The target is a Fido domain-containing protein from unclassified Candidatus Naiadarchaeales.

Target sequence: MKFGLKKGDVLEINRALGGNLRSESSLDFAFTAAAEKSDRRKLALLWRAILIDHPFDDANKRTVAAITRLYAQAKGLKIEPNRLAKEILNVSKNNIHDLKTVERRIKYATTGN

Starting nanobody, numbered sequentially along the chain: QVQLQESGGGLVQPGGSLRLSCAASGRTGDIIFMSWFRQAPGKEREFVAVALKIYEMTFYADSVQGRFTVSRDDAKNTVYLQMNSLKPEDTAVYYCAIRVRLGGSSSTTYWGQGTQVTVSS

In silico complex, binder last:
């Protein structure tokens, strides 16, 4: 199954979790940069845009967790819950900008069946 | 244009269970999500649980994970919150919220009036 989130979907997921959009610029850049990239690269761009630039006033980490669950479901992968929580925190606290590194952390938190 | 009616609140002992319901009436249209929030006296309203239409996913606040279950009956435009293993800390007014797509890119959120849940021995 293809991972096909649009910007509007991300905004609605954040709103559902109790947040509101504060600034669009990081998300706009991420969706532009994600054009024609792999699904894991698209997700990595969203991790970076949300965990580091905080486009929302609340629920930035929970939004990333939610969209990662959607990615795993679309790809037939399993979530390792403790790994996911740890890696989201690591990317956020350490301002990890390198997309290859973010992709490896996503892979570590999502496993094949 | 959409009216929400919560029900199922009440007084229960610690360890007990309650099931909240929130029925939507009127022009509900395309529902994006149905969710529960709560507000204890002197505190801000906080997120409890949500049922998203996208991928039919559910999410919970950490404080209720494993004890509460959100579900929806789309034929009845109703969202439920099954609350098990209730604690005094769960005492609050519980609000349902339903976000609907109105058309084009326009969306809005409707809120119920709330139902009281009191967990006390």
């Amino acid at each position: 199954m293809k991972f096909g989130l649009k910007k509007g979907d991300v905004l609605e997921i954040n709103r559902a979790l109790g947040g509101n959009l504060r600034s669009e610029s990081s998300l706009d850049f991420a969706f532009t940069a994600a054009a024609e990239k792999s699904d894991r690269r698209k997700l990595a761009l969203l991790w970076r845009a949300i965990l580091i630039d905080h486009p929302f006033d609340d629920a930035n980490k929970r939004t990333v967790a939610a969209i990662t669950r959607l990615y795993a479901q679309a790809k037939g992968l399993k979530i390792e819950p403790n790994r996911l929580a740890k890696e989201i925190l690591n990317v956020s606290k350490n301002n990890i900008h390198d997309l290859k590194t973010v992709e490896r952390r996503i892979k570590y938190a999502t496993t094949g069946n | 244009q959409v009216q929400l009616q919560e029900s199922g609140g009440g007084l229960v002992q610690p360890g007990g269970s309650l099931r909240l319901s929130c029925a939507a009436s009127g022009r509900t249209g395309d529902i994006i999500f149905m969710s529960w929030f709560r507000q204890a006296p002197g505190k801000e309203r906080e997120f409890v649980a949500v049922a998203l239409k996208i991928y039919e996913m559910t999410f919970y606040a950490d404080s209720v994970q494993g004890r509460f279950t959100v579900s929806r009956d789309d034929a009845k435009n109703t969202v439920y919150l099954q609350m098990n293993s209730l604690k005094p800390e769960d005492t609050a007014v519980y609000y349902c919220a339903i976000r609907v797509r109105l058309g084009g890119s326009s969306s809005t959120t409707y809120w119920g009036q709330g139902t009281q849940v009191t967990v006390s021995s």

Nothing here is measured experimentally: structures and binding effects alike are computational predictions.

## Mutant 1

Q: Hypothetically, would F33L with R99Y make this binder worse or better?

A: Far worse, by prediction. Originally, binder Phe33 in CDR1 rests on target Arg15 and Ala16, while Arg99 in CDR3 forms a salt bridge with target Glu12. The mutant gives up an aromatic ring and a positive charge and cannot be placed reliably, so the start remains the incumbent, the best design so far.

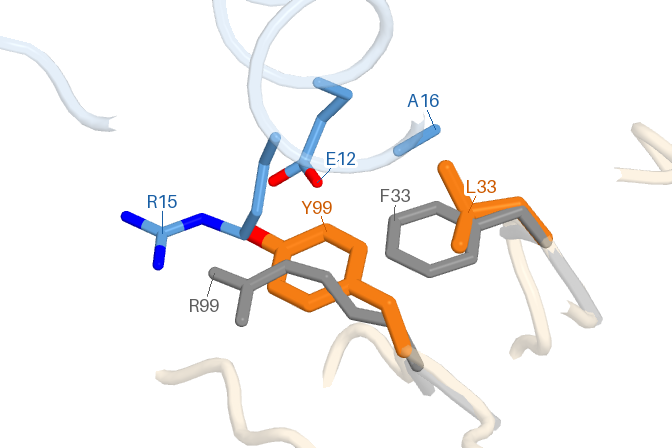
F33L and R99Y overlaid on the earlier pose near Glu12, Arg15 and Ala16, with old side chains gray, new ones orange and target residues blue. In every panel, a dashed line is a polar contact in that particular model; the text counts only contacts that most of the models share.

## Mutant 2

Q: How would Y55D with T109G change the interaction?

A: It is predicted to weaken it greatly. In the incumbent, CDR2's Tyr55 lies against target Leu70, and CDR3's Thr109 only grazes target Arg15. No dependable pose emerges, perhaps because aspartate is a poor partner for leucine, though glycine could also loosen the loop.

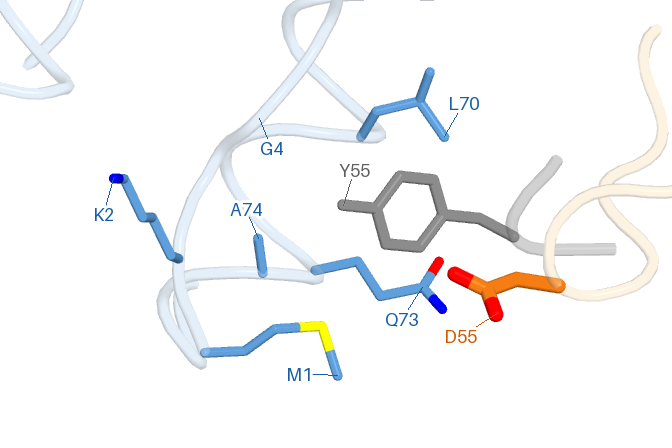
Y55D overlaid on the earlier pose near target Met1, Leu70 and Gln73.

## Mutant 3

Q: Does Y55E favour or disfavour binding?

A: It strongly disfavours predicted binding. This edit alone leaves the pose uncertain, suggesting that target Leu70 needs a nonpolar surface against it, which neither acid supplies.

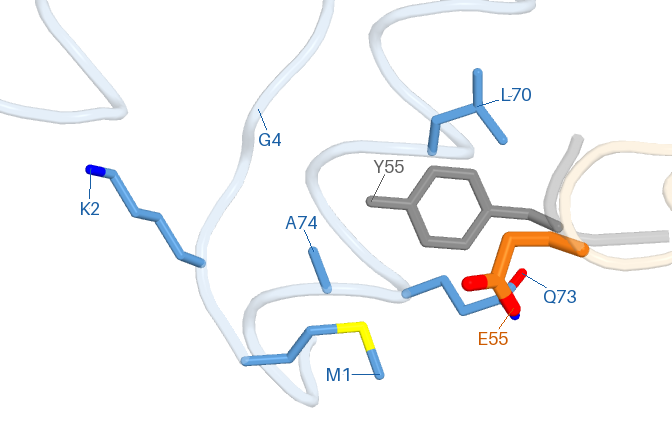
Y55E overlaid on the earlier pose near target Met1, Leu70 and Gln73.

## Mutant 4

Q: Would F33W with L52M make the binder worse or better?

A: Better, in the model. Trp33 keeps phenylalanine's contacts with target Arg15 and Ala16 and, having a ring NH to donate, adds a hydrogen bond to Glu12. In CDR2, Met52 settles against target Ile13 and Ala16, which leucine hardly reached. Either edit could help, and both enter the new incumbent.

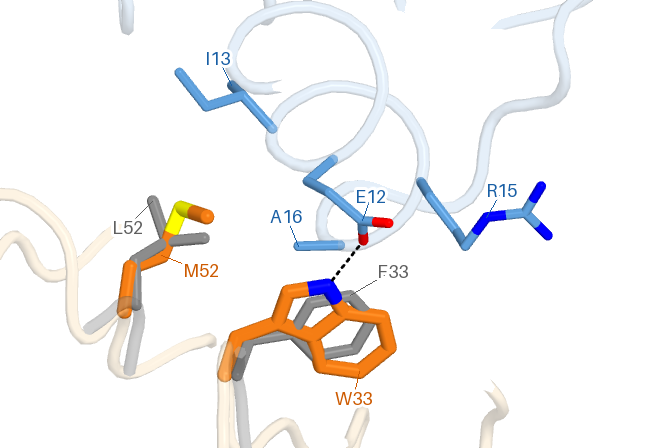
F33W and L52M beside target Glu12, Ile13, Arg15 and Ala16.

## Mutant 5

Q: How would S35L change the interaction?

A: It is expected to weaken it severely. CDR1's Ser35 just brushes target Ala16, and with leucine there no convincing complex forms. The space is probably too tight for a larger side chain.

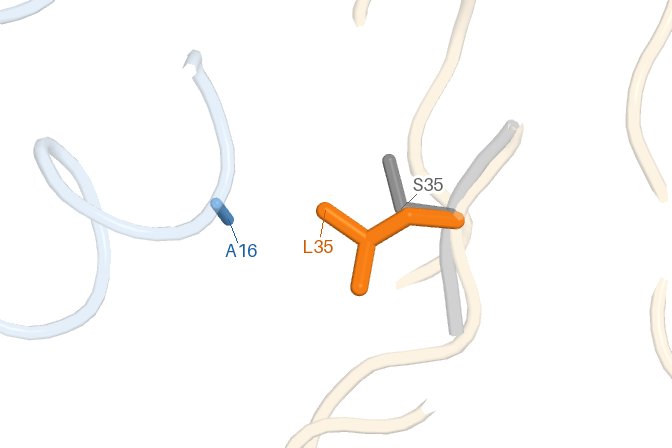
S35L overlaid on the earlier pose near target Ala16.

## Mutant 6

Q: Do M52F and S107K favour or disfavour binding?

A: They favour predicted binding, and both join the incumbent. Phe52 covers target Ile13 and Ala16 as methionine did, but with a rigid ring. In CDR3, Lys107 forms a salt bridge with target Glu12, which serine scarcely touched. Elsewhere, binder Tyr55 gains a hydrogen bond to the target's Lys2 backbone and Phe59 reaches target Ala65, while Met57 leaves target Arg69. The credit cannot be divided.

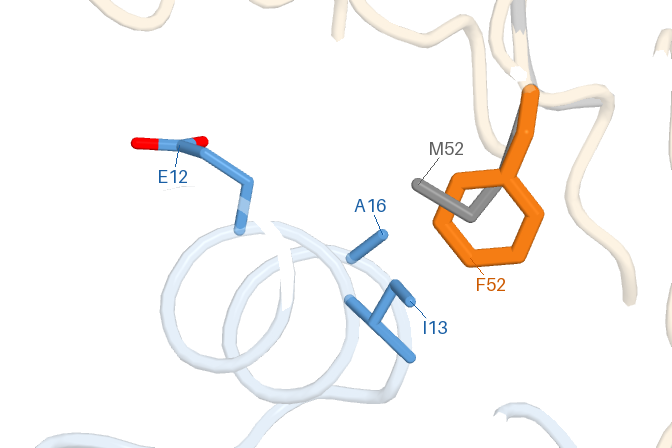
M52F beside target Glu12, Ile13 and Ala16.

## Mutant 7

Q: Would F52W with T109I make the binder worse or better?

A: Neither, as predicted, so the incumbent stays. Trp52 meets the same target Ile13 and Ala16, and Ile109 now leans on target Arg15. Binder Tyr55 trades its hydrogen bond to target Lys2 for one to Asp9, while binder Ile54 and Arg99 lose packing on Asp9 and Glu12, respectively. Gains and losses may cancel.

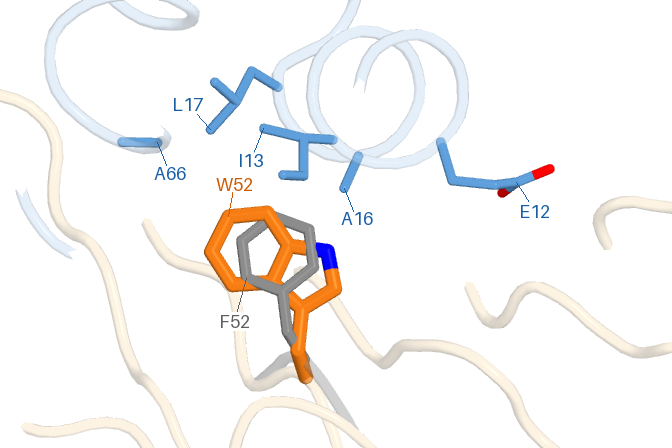
F52W beside target Glu12, Ile13 and Ala16.

## Mutant 8

Q: How would L102Y with G103S change the interaction?

A: It is predicted to strengthen it, making this mutant the incumbent. Neither CDR3 position touches the target consistently, before or after. Binder Met57 regains target Arg69 and Tyr55 loses its bond to target Lys2, but these contacts do not explain the gain.

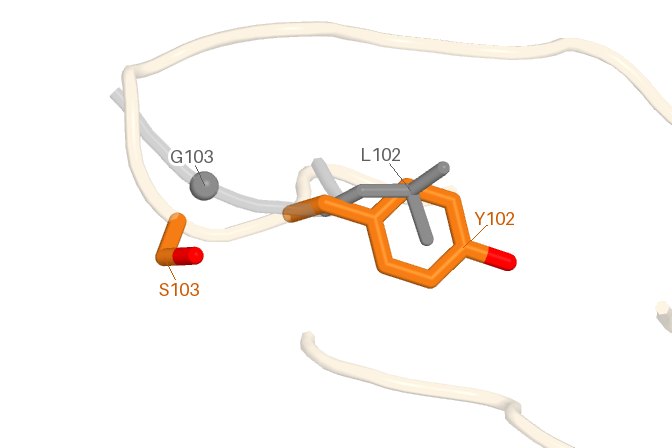
L102Y and G103S, with no target residue close enough to draw.

## Mutant 9

Q: Do F59L and R99S favour or disfavour binding?

A: They heavily disfavour it in the model. CDR2's Phe59 spans target Leu17, Arg62, Ala65, Ala66 and Arg69, whereas leucine reaches only Ala66. Ser99 hydrogen-bonds to target Glu12 but gives up the salt bridge. Both losses plausibly matter.

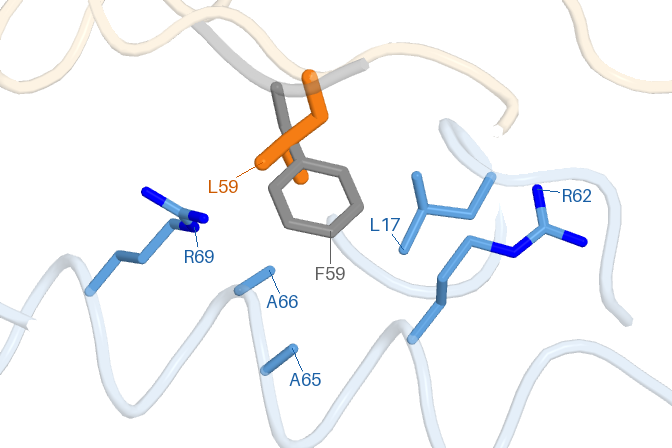
F59L among target Leu17, Arg62, Ala65, Ala66 and Arg69.

## Mutant 10

Q: Would W33Y with F59Q make the binder worse or better?

A: Much worse, by prediction. Tyr33 keeps target Ala16 but loses tryptophan's hydrogen bonds to Glu12 and its contact with Arg15. Gln59 retains target Leu17 and Ala66 and bonds to the Arg62 backbone, yet lets go of Ala65 and Arg69. That polar contact apparently cannot offset the combined losses.

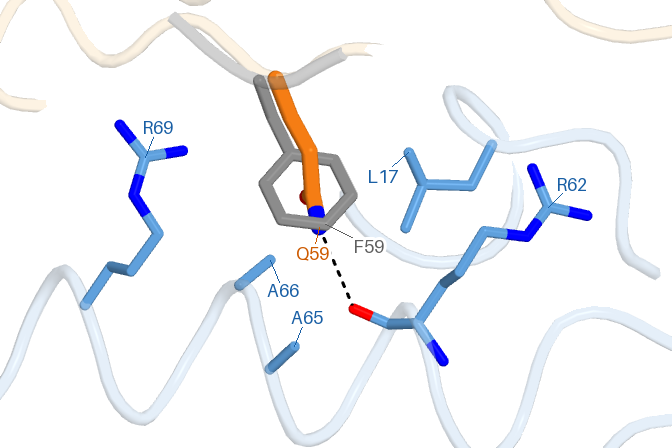
F59Q among target Leu17, Arg62, Ala65, Ala66 and Arg69.

## Mutant 11

Q: How would I54N with F59G change the interaction?

A: It is expected to weaken it sharply. The incumbent's Ile54, in CDR2, lies against target Leu70. Making it polar while deleting the Phe59 ring removes much nonpolar surface, which may be why no reliable pose remains.

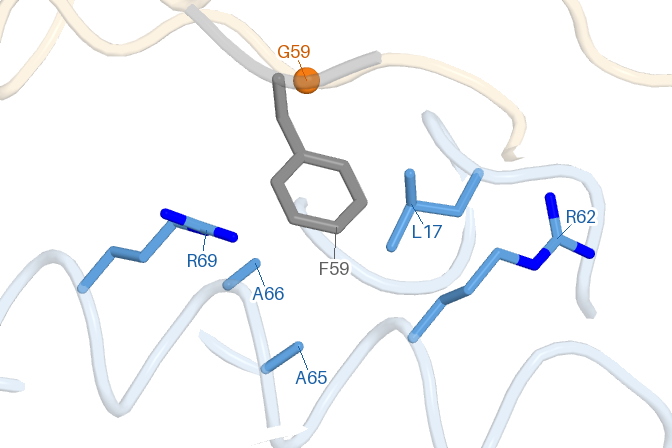
F59G with target Leu17, Arg62, Ala65, Ala66 and Arg69.

## Mutant 12

Q: Does M57F favour or disfavour binding?

A: It favours computed binding and enters the incumbent. In CDR2, Phe57 touches target Ala66, Arg69 and Leu70, just as methionine did, while binder Tyr55 loses target Ala74. With no new partners, the likely benefit is a flat, rigid ring fitting this helical surface more snugly.

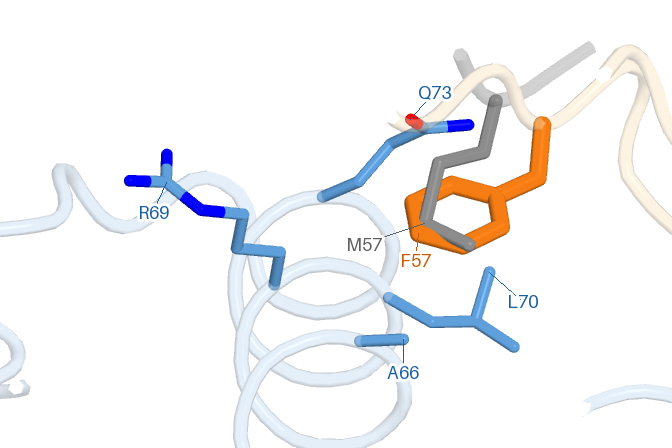
M57F beside target Ala66, Arg69 and Leu70.

## Mutant 13

Q: Would R99D make the binder worse or better?

A: Far worse, according to the prediction. The salt bridge to target Glu12 becomes a meeting of negative charges, and binder Trp33 also loses its packing on Glu12. Arg99 does sit near the like-charged target Arg15, but pairing with Glu12 seems to matter more.

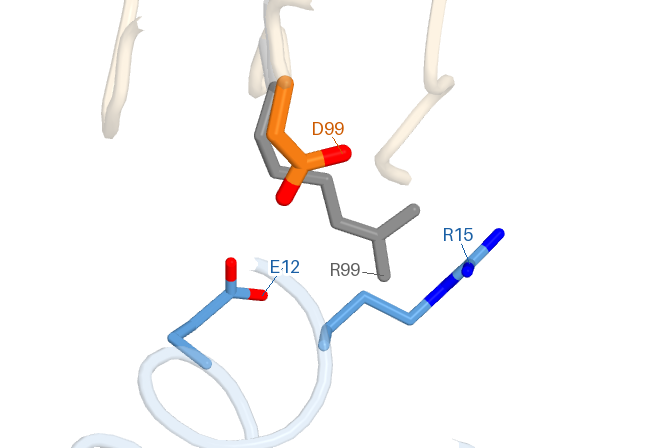
R99D beside target Glu12 and Arg15.

## Mutant 14

Q: How would V50S with F59Y change the interaction?

A: It likely wouldn't, the model says, so neither edit is kept. In CDR2, Ser50 swaps valine's packing on target Ala16 for a hydrogen bond to its backbone. Tyr59, nearly phenylalanine's shape, preserves the contacts with target Leu17, Ala65, Ala66 and Arg69.

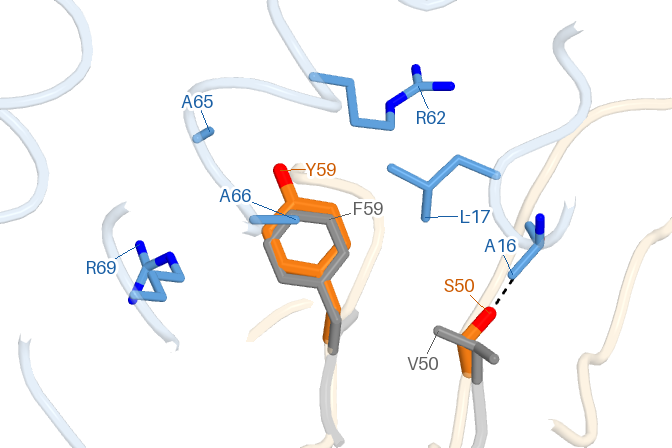
V50S and F59Y near target Ala16, Leu17, Ala66 and Arg69.

## Mutant 15

Q: Do W33F and F59W favour or disfavour binding?

A: They strongly disfavour predicted binding. Trp59 keeps phenylalanine's partners, but Phe33 holds only target Ala16 and cannot hydrogen-bond to Glu12. Binder Ser35 also loses a hydrogen bond to the Ala16 backbone. This points toward position 33, although bulk at 59 may contribute.

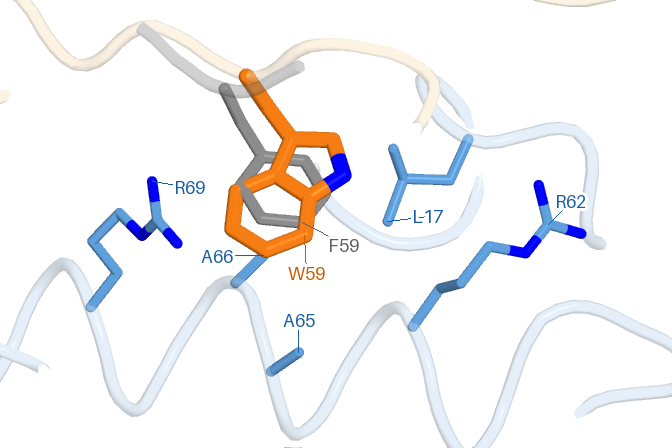
F59W among target Leu17, Ala65, Ala66 and Arg69.

## Mutant 16

Q: Would F57L with R99N make the binder worse or better?

A: Much worse, as computed. The ring over target Ala66, Arg69 and Leu70 goes, along with the charge that pairs with Glu12. No trustworthy pose is found, and either edit could be responsible.

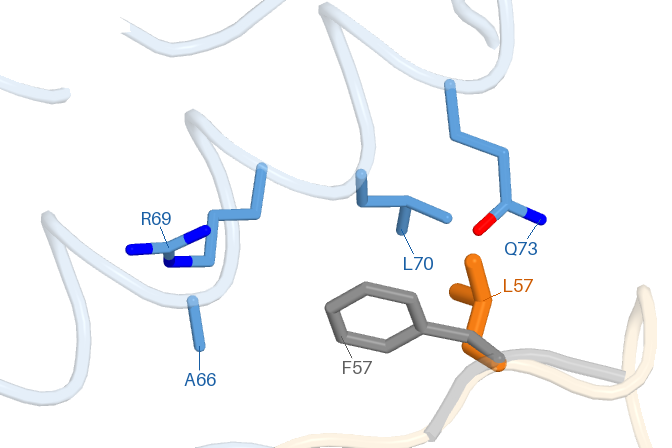
F57L overlaid on the earlier pose near target Ala66, Arg69 and Leu70.

## Mutant 17

Q: How would S105G change the interaction?

A: Little change is predicted, and the incumbent stands. Neither serine nor glycine at this CDR3 position makes lasting contact with the target. Binder Lys107 slips off target Glu12 at no evident cost.

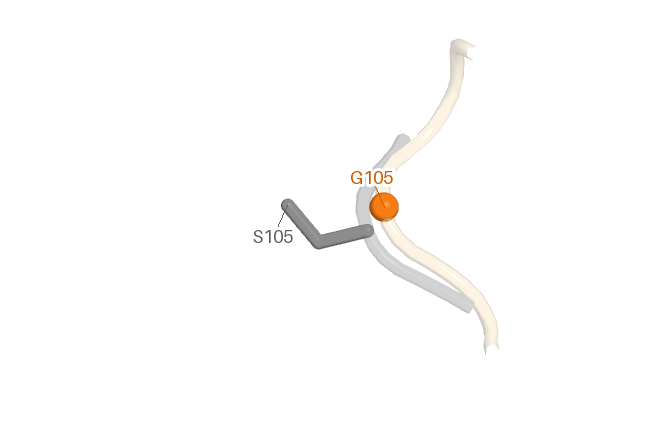
S105G, with no target residue close enough to draw.

## Mutant 18

Q: Do S35W and R99N favour or disfavour binding?

A: They greatly disfavour it in the model, which cannot settle on a pose. Tryptophan probably crowds the spot where Ser35 hydrogen-bonds to the target's Ala16 backbone, and neutral Asn99 cannot form a salt bridge with target Glu12.

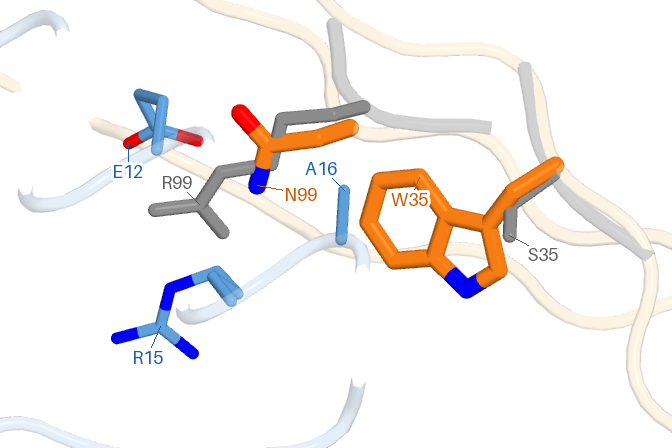
S35W and R99N overlaid on the earlier pose near target Glu12, Arg15 and Ala16.

## What this target wants

The best design is mutant 12, predicted to bind far better than the start. It carries F33W, L52F, M57F, L102Y, G103S and S107K.

Final sequence: QVQLQESGGGLVQPGGSLRLSCAASGRTGDIIWMSWFRQAPGKEREFVAVAFKIYEFTFYADSVQGRFTVSRDDAKNTVYLQMNSLKPEDTAVYYCAIRVRYSGSSKTTYWGQGTQVTVSS

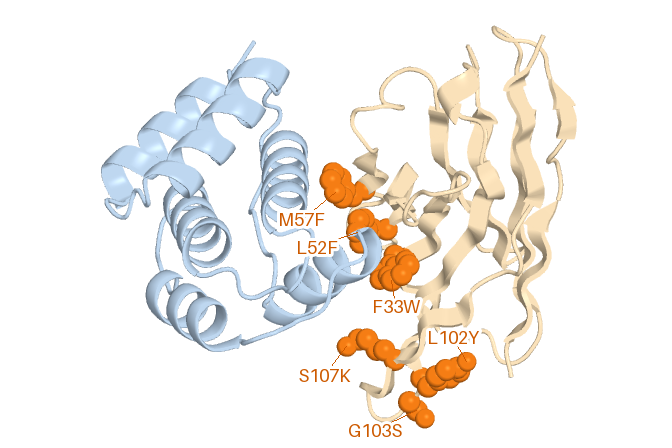
The final complex, with the target pale blue, the binder pale orange and side chains that differ from the start as orange spheres.

Around target Glu12, the predictions favour a hydrogen-bonding tryptophan at binder position 33 and a positive arginine at 99, with Lys107 a less certain helper. Near target Ala16, they favour a small serine at 35 and a large nonpolar residue such as phenylalanine at 52, which also covers Ile13. Binder framework residues Phe37 and Phe47, never varied, rest on target Leu17.

Along the target helix spanning Ala65 to Leu70, they favour aromatic rings from the binder: tyrosine at 55, phenylalanine at 57, and phenylalanine or perhaps tyrosine at 59. Tyr102 and Ser103 help as a pair, for unclear reasons.

The clearest things to avoid are an acid at 55 or 99 and bulk at 35. Shrinking the side chains at 33, 57 or 59 also looks unfavourable, though such edits were only tried alongside others.